Student: The target is the HotDog ACOT-type domain-containing protein from Chloroflexota, and the binder is a minibinder.

Target sequence: MIEPAAKRVAKSAVVMSQLMLPSDANPWGNVHGGSIMKLVDSAAGVVAIRHCRTRVVTARMDEMSFLEPVFIGNVVTLKASVNDTGRTSLEVGVRVEAEDLRSGRTWHVGSAYLIFVSLDDDGKPVTVPPLLSETPDEQRRRLGARDRRTRRQR

Starting binder sequence: MKFYAKDLGAVKKKDGSIIRNYLEVMVEYDEFTGEYTLSLYKIKSKENPDGSWEPFAVKDLDEVVVPKEEVDKVIKEYVDKGFELVS

Predicted starting complex, target first:
Amino acid sequence: MIEPAAKRVAKSAVVMSQLMLPSDANPWGNVHGGSIMKLVDSAAGVVAIRHCRTRVVTARMDEMSFLEPVFIGNVVTLKASVNDTGRTSLEVGVRVEAEDLRSGRTWHVGSAYLIFVSLDDDGKPVTVPPLLSETPDEQRRRLGARDRRTRRQR
Amino acid sequence: MKFYAKDLGAVKKKDGSIIRNYLEVMVEYDEFTGEYTLSLYKIKSKENPDGSWEPFAVKDLDEVVVPKEEVDKVIKEYVDKGFELVS
């Protein structure tokens, strides 16, 4: 077999949630950006591995903007799915939301886009399964990923 | 998990807002491999009305994995470049 079978976006998608602890934050209570990015990379890694069923490495992560801060005691929810695939690579998008448990308020913290490369057992890049984008939202995310890829290559 | 940061200074924007940039190194131990991961980020923060700083952007710049016996040397290299332990 030269090419793997195509896979639906929903097949690899994940939703992960985590309570922000004092160890995730500076002494003033703001959660470190690195703590959020670690969770982002983890959630995206799950998606990439599910799609490829190989080892993967994070080749690139774009800057993530925080629309609002995250504090100790908030629950952070990460919603991740594949946006687009290349030959040996794929882009995973992660939407980050936060919840204040006492008030029930939720907000969009930001979104991140990560490029993974699929690797064989020898650590060499290997072909990834093609992506089936089925819904209008999935198709929009694919176009966005292609725009980002074009800009990186210039 | 430990964080080291280097203040890159603040800049006043045309709209009156003040932006402060940091470099931040997150040092993590992986108990399964026995190795440390040092992750370098660029953080942008804005000044709130009460004078506190609120981070609003983070960018992943670099990552290195080092053996346990080398981690103090690598951390010292960051400290020599002006990074300070912050948490």

Tutor: Every structure and every binding effect we discuss is computed from predicted models; none has been measured in a laboratory.

Student: The first candidate puts alanine in place of Val58, on the binder's fourth strand. Does it matter?

Tutor: It is predicted to be helpful, so alanine stays in the working design. The starting design gives no reliable model of the interface, so we can't say what Val58 was touching. In the new model, Ala58 sits against the target's Met37 and Phe66, and its backbone hydrogen-bonds with the backbone of the target's Met64. The smaller side chain may simply fit better here.

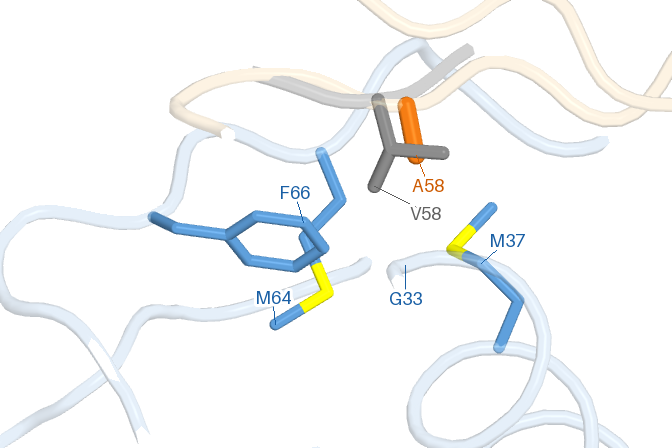
Alanine in place of Val58, with the old side chain in gray, the new one in orange and the target's Gly33, Met37, Met64 and Phe66 in blue. Here and below, any dashes link polar atoms that lie close in one sampled model; the text follows the consensus of the predictions, so the two can differ.

Student: Two residues back on the same strand, the next candidate has leucine in place of Phe56. What happens?

Tutor: Predicted binding is stronger, and Leu56 is carried forward. The backbone hydrogen bond between position 56 and the target's Phe66 is there before and after. Elsewhere, the binder's Pro55 now touches the target's Gly33, while the salt bridge from the binder's Lys44 to the target's Glu63 disappears. These mixed shifts don't clearly explain the gain.

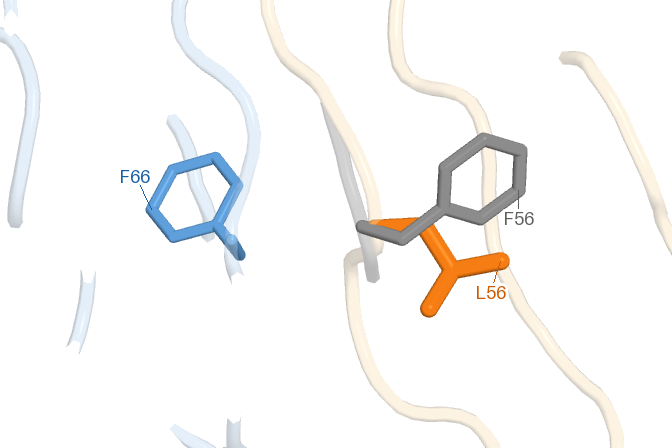
Leucine in place of Phe56, shown with the target's Phe66.

Student: Now to the second strand: valine in place of Glu24. Is the charge needed?

Tutor: It seems so, because this change is predicted to be very harmful, and the working design keeps Glu24. That glutamate hydrogen-bonds to the target's His32 and to the backbone of its Gly34, and also rests against His32. The valine version yields no trustworthy interface model. A likely reason is that valine's side chain cannot form hydrogen bonds.

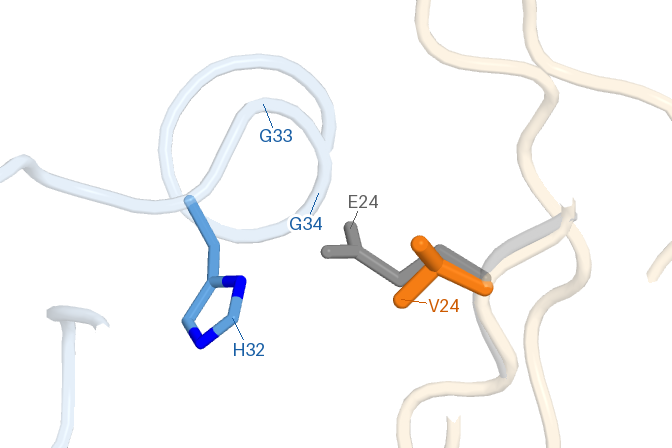
Valine in place of Glu24, laid onto the earlier design's pose, with the target's His32, Gly33 and Gly34.

Student: On the first strand, what about tyrosine in place of Phe3? It only adds a hydroxyl.

Tutor: Predicted binding is weaker, so Phe3 remains. Both rings lie against the target's His32, and tyrosine even picks up a hydrogen bond to the target's Ser35. That extra bond evidently doesn't pay for itself in the prediction; perhaps the added polar group is poorly accommodated.

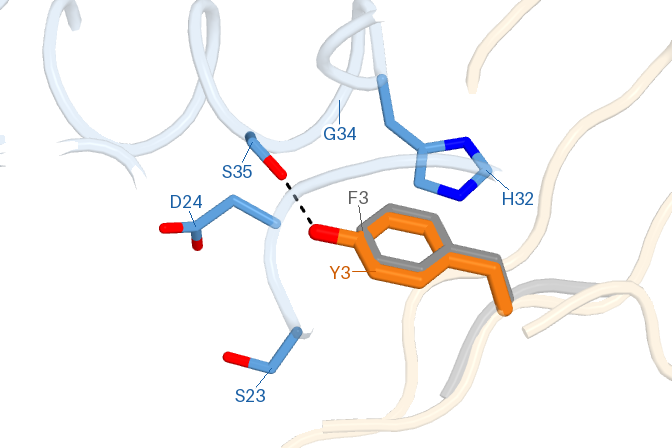
Tyrosine in place of Phe3, near the target's Ser23, Asp24, His32, Gly34 and Ser35.

Student: Then the same position without a ring: leucine in place of Phe3?

Tutor: That is also predicted to be harmful, and it is not kept. Leu3 still touches the target's His32, but the binder's Glu24 loses its contact and hydrogen bond with that histidine, and the binder's Met26 moves from the target's Lys38 to its Ser35. Leucine is smaller and not aromatic, which may leave this corner less well filled.

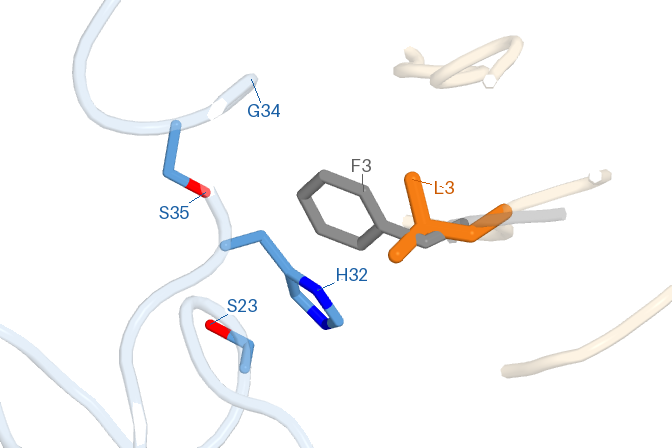
Leucine in place of Phe3, near the target's Ser23, His32, Gly34 and Ser35.

Student: Back on the fourth strand, a candidate carries tyrosine in place of Ser52. That is a big jump in size.

Tutor: Yet it is predicted to be harmless, with binding about the same, so the working design doesn't change. Serine and tyrosine both contact the target's Trp28. The binder's Pro55 loses its touch on the target's Gly33, with no visible cost. The site appears to tolerate either size.

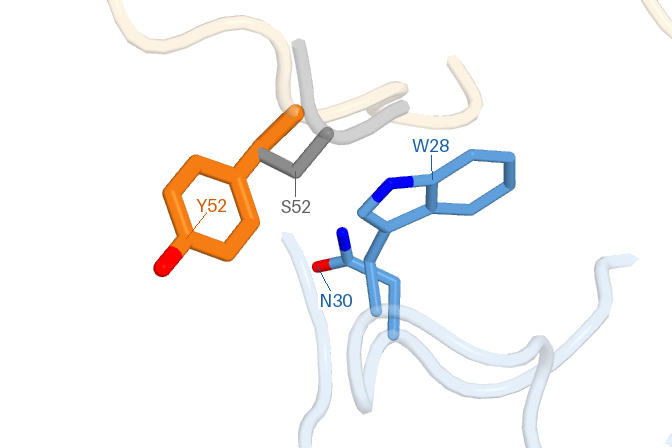
Tyrosine in place of Ser52, beside the target's Trp28 and Asn30.

Student: Next, on the second strand, phenylalanine in place of Met26. One nonpolar side chain for another?

Tutor: Predicted binding is much weaker, and Met26 stays. Methionine lies against the target's Gly34 and Lys38, whereas the phenylalanine version gives no dependable interface model. Both are nonpolar, so the rigid, bulky ring may be what fails to fit.

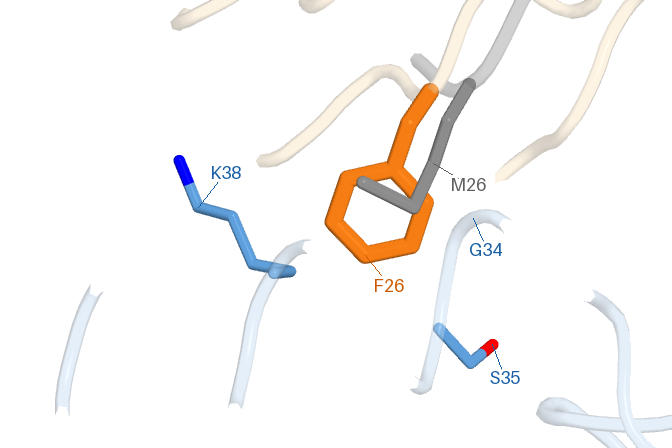
Phenylalanine in place of Met26, near the target's Gly34, Ser35 and Lys38.

Student: Position 58 comes up again, now with valine in place of Ala58. Leucine is at position 56 this time.

Tutor: The change is predicted to be very harmful, and alanine is kept. Val58 holds on to the target's Met37 and Phe66 and to the backbone bond with Met64, and it adds contact with Gly33. But the binder's Glu24 loses its hydrogen bond to the backbone of the target's Gly34, and Pro55 loses Gly33. More contact at one residue isn't a better interface; valine's extra bulk probably disturbs its neighbors.

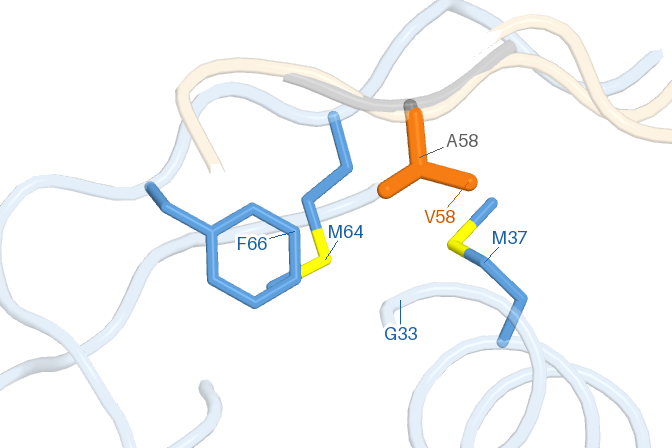
Valine in place of Ala58, with the target's Gly33, Met37, Met64 and Phe66.

Student: At the very start of the chain, in a loop, what does valine in place of Met1 do?

Tutor: Predicted binding is weaker, and Met1 stays. Methionine makes only light contact with the target's Ser23, Asp24, Ser35 and Lys38; valine keeps just a light touch on Ser23. The shorter side chain probably reaches less of the surface.

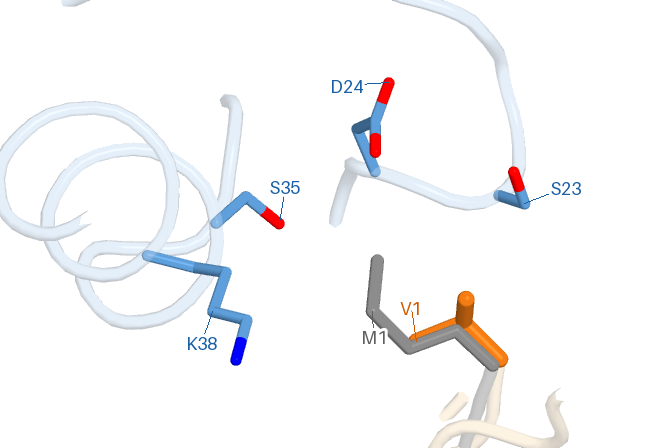
Valine in place of Met1, near the target's Ser23, Asp24, Ser35 and Lys38.

Student: The following candidate has leucine in place of Trp53, on the fourth strand. Isn't a large aromatic side chain usually valuable at an interface?

Tutor: Often, but here the swap is predicted to be very helpful, and Leu53 joins the working design. Either residue touches the target's Trp28, and its backbone hydrogen-bonds to the target's Asn26 and Asn30. Around it, the binder's Pro55 shifts from the target's Gly33 to His32, and Glu54 lets go of Pro69. The contacts don't account for so large a gain, though a smaller nonpolar side chain may suit the spot better.

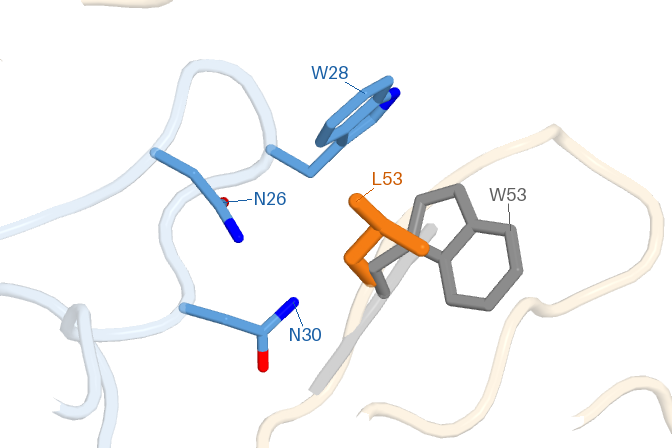
Leucine in place of Trp53, with the target's Asn26, Trp28 and Asn30.

Student: Right beside it, how about glutamine in place of Glu54? That removes a negative charge.

Tutor: Predicted binding is essentially unchanged, so the working design keeps glutamate. Glu54 only grazes the target's Asn30 and Pro69, while Gln54 settles more fully against Pro69. The charge seems to matter little here.

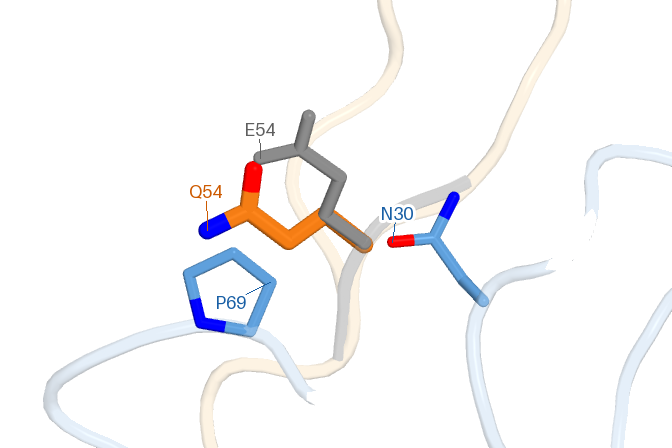
Glutamine in place of Glu54, near the target's Asn30 and Pro69.

Student: Met26 is varied once more, this time with lysine in its place. Could a long, charged side chain work?

Tutor: It is predicted to be very harmful, so methionine remains. Lys26 still touches the target's Lys38 but loses Gly34, and the binder's Glu28 loses its contact with Lys38. The binder's Glu54 gains contact with the target's Pro69, which doesn't rescue the design. Two positive charges side by side, Lys26 and the target's Lys38, likely repel each other.

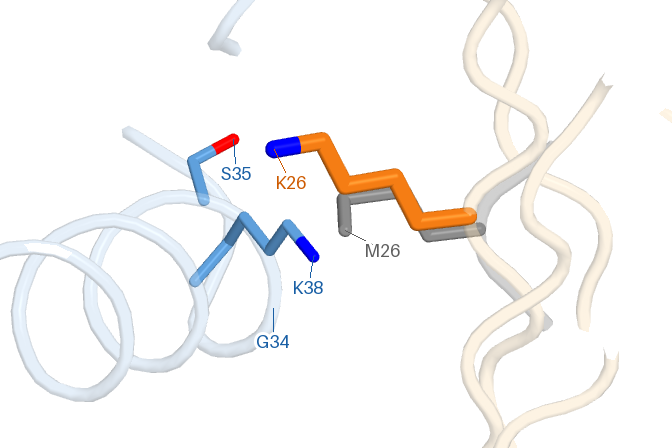
Lysine in place of Met26, near the target's Gly34, Ser35 and Lys38.

Student: On the third strand, phenylalanine in place of Tyr41 takes a hydroxyl away. Does the interface notice?

Tutor: Hardly: the change is predicted to be harmless, with no real gain, and Tyr41 stays. Both rings cover the target's Gly34 and Met37, and phenylalanine also reaches Lys38. Nearby, the binder's Met26 trades Gly34 for Ser35, Ala58 touches Gly33, and the binder's Glu63 forms a salt bridge with the target's Lys38. The hydroxyl looks dispensable.

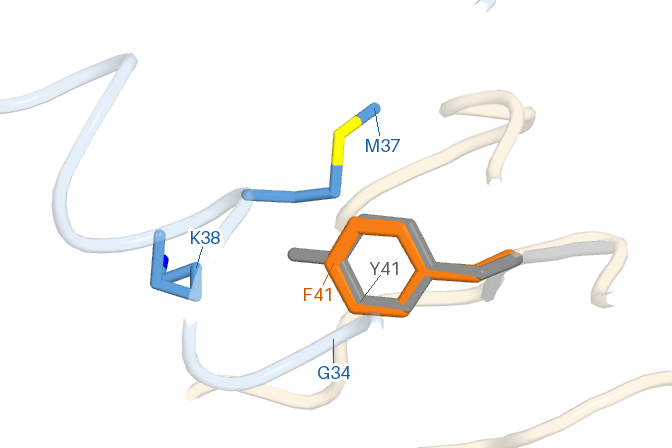
Phenylalanine in place of Tyr41, with the target's Gly34, Met37 and Lys38.

Student: What if position 58 carries a charge, with glutamate in place of Ala58?

Tutor: Predicted binding is far weaker, and alanine holds its place. The contacts with the target's Met37 and Phe66 can no longer be modelled with any confidence. A larger, charged side chain is probably a poor match for those nonpolar neighbors.

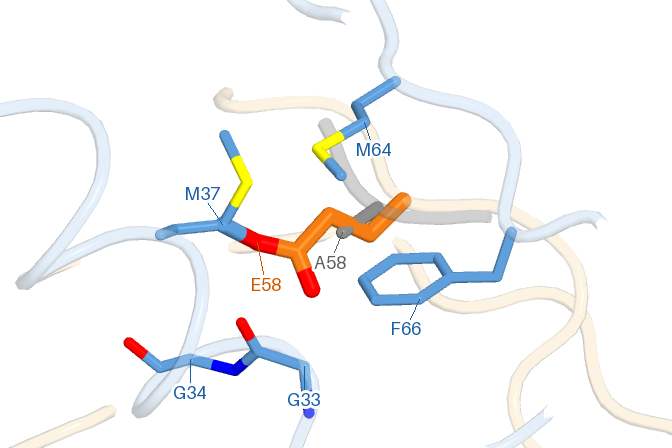
Glutamate in place of Ala58, with the target's Gly33, Gly34, Met37, Met64 and Phe66.

Student: And the same kind of test at position 53: glutamate in place of Leu53?

Tutor: This one is predicted to be harmful, so leucine stays. The backbone hydrogen bonds to the target's Asn26 and Asn30 survive, but the side chain's contact with Trp28 is gone. The binder's Pro55 also loses His32, while Glu54 gains Pro69. A charged side chain likely gives up the nonpolar contact that leucine makes.

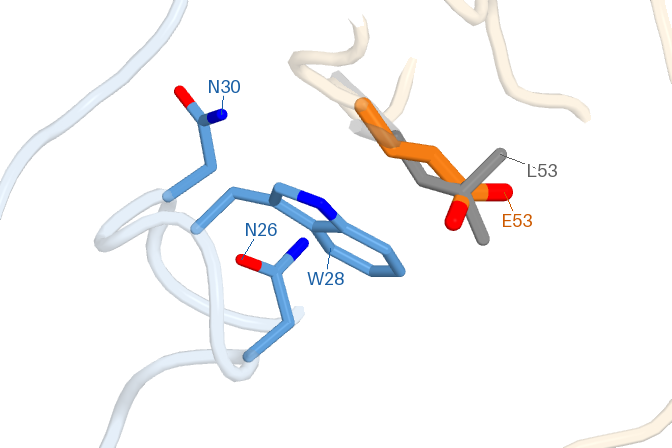
Glutamate in place of Leu53, with the target's Asn26, Trp28 and Asn30.

Student: Another candidate has tyrosine in place of Ala58. Might an aromatic ring do better there?

Tutor: No, it is predicted to be very harmful, and Ala58 is retained. Again, no reliable interface model comes out. Tyrosine is much larger than alanine, and the site seems to have little room to spare.

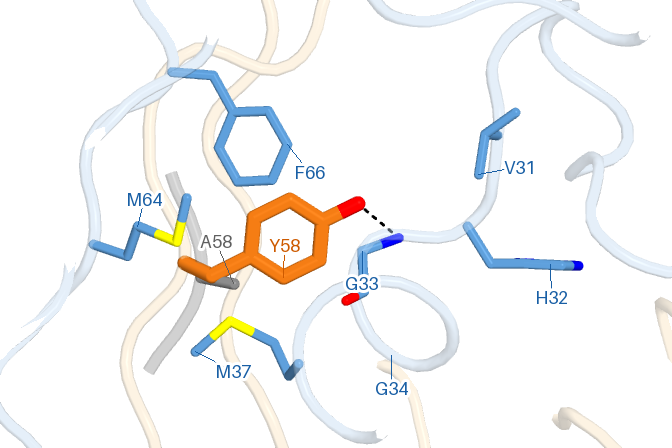
Tyrosine in place of Ala58, with the target's Val31, His32, Gly33, Gly34, Met37, Met64 and Phe66.

Student: So which design comes out best?

Tutor: The one carrying Leu53, Leu56 and Ala58. It is predicted to bind far better than the starting design, and its interface is modelled with confidence.

Final binder sequence: MKFYAKDLGAVKKKDGSIIRNYLEVMVEYDEFTGEYTLSLYKIKSKENPDGSLEPLAAKDLDEVVVPKEEVDKVIKEYVDKGFELVS

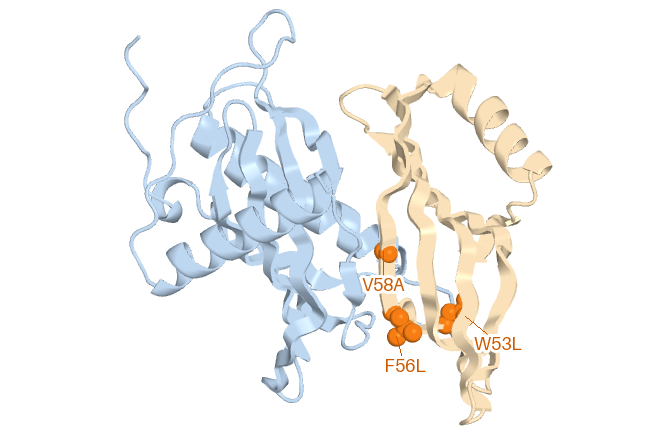
The whole final complex, with the target in pale blue, the binder in pale orange and the side chains that differ from the start as orange spheres.

Student: What does this target want from a binder?

Tutor: The predictions favor a fourth strand with modest side chains facing the target. Position 58 wants alanine, beside the target's Met37 and Phe66; valine, glutamate and tyrosine all fare much worse. Position 53 favors leucine against Trp28, over both tryptophan and glutamate. Position 56 favors leucine over phenylalanine, for reasons the contacts leave open.

On the neighboring strands, the predictions favor a glutamate at 24 that can hydrogen-bond to His32 and the backbone of Gly34, though only valine was tried instead. They favor phenylalanine at 3, against His32, and methionine at 26, near Gly34 and Lys38, where both a bulky ring and a positive charge do badly. Met1 helps more than valine would. Positions 41, 52 and 54 look tolerant of the single swap tried at each.

What to avoid, then, is bulk or charge at 58, charge at 53, and the assumption that an added contact means stronger binding: Tyr3 and Val58 each gain one and are still predicted to be worse. The salt bridge between the binder's Glu28 and the target's Lys38 is part of the final model, but no change at position 28 tests its worth.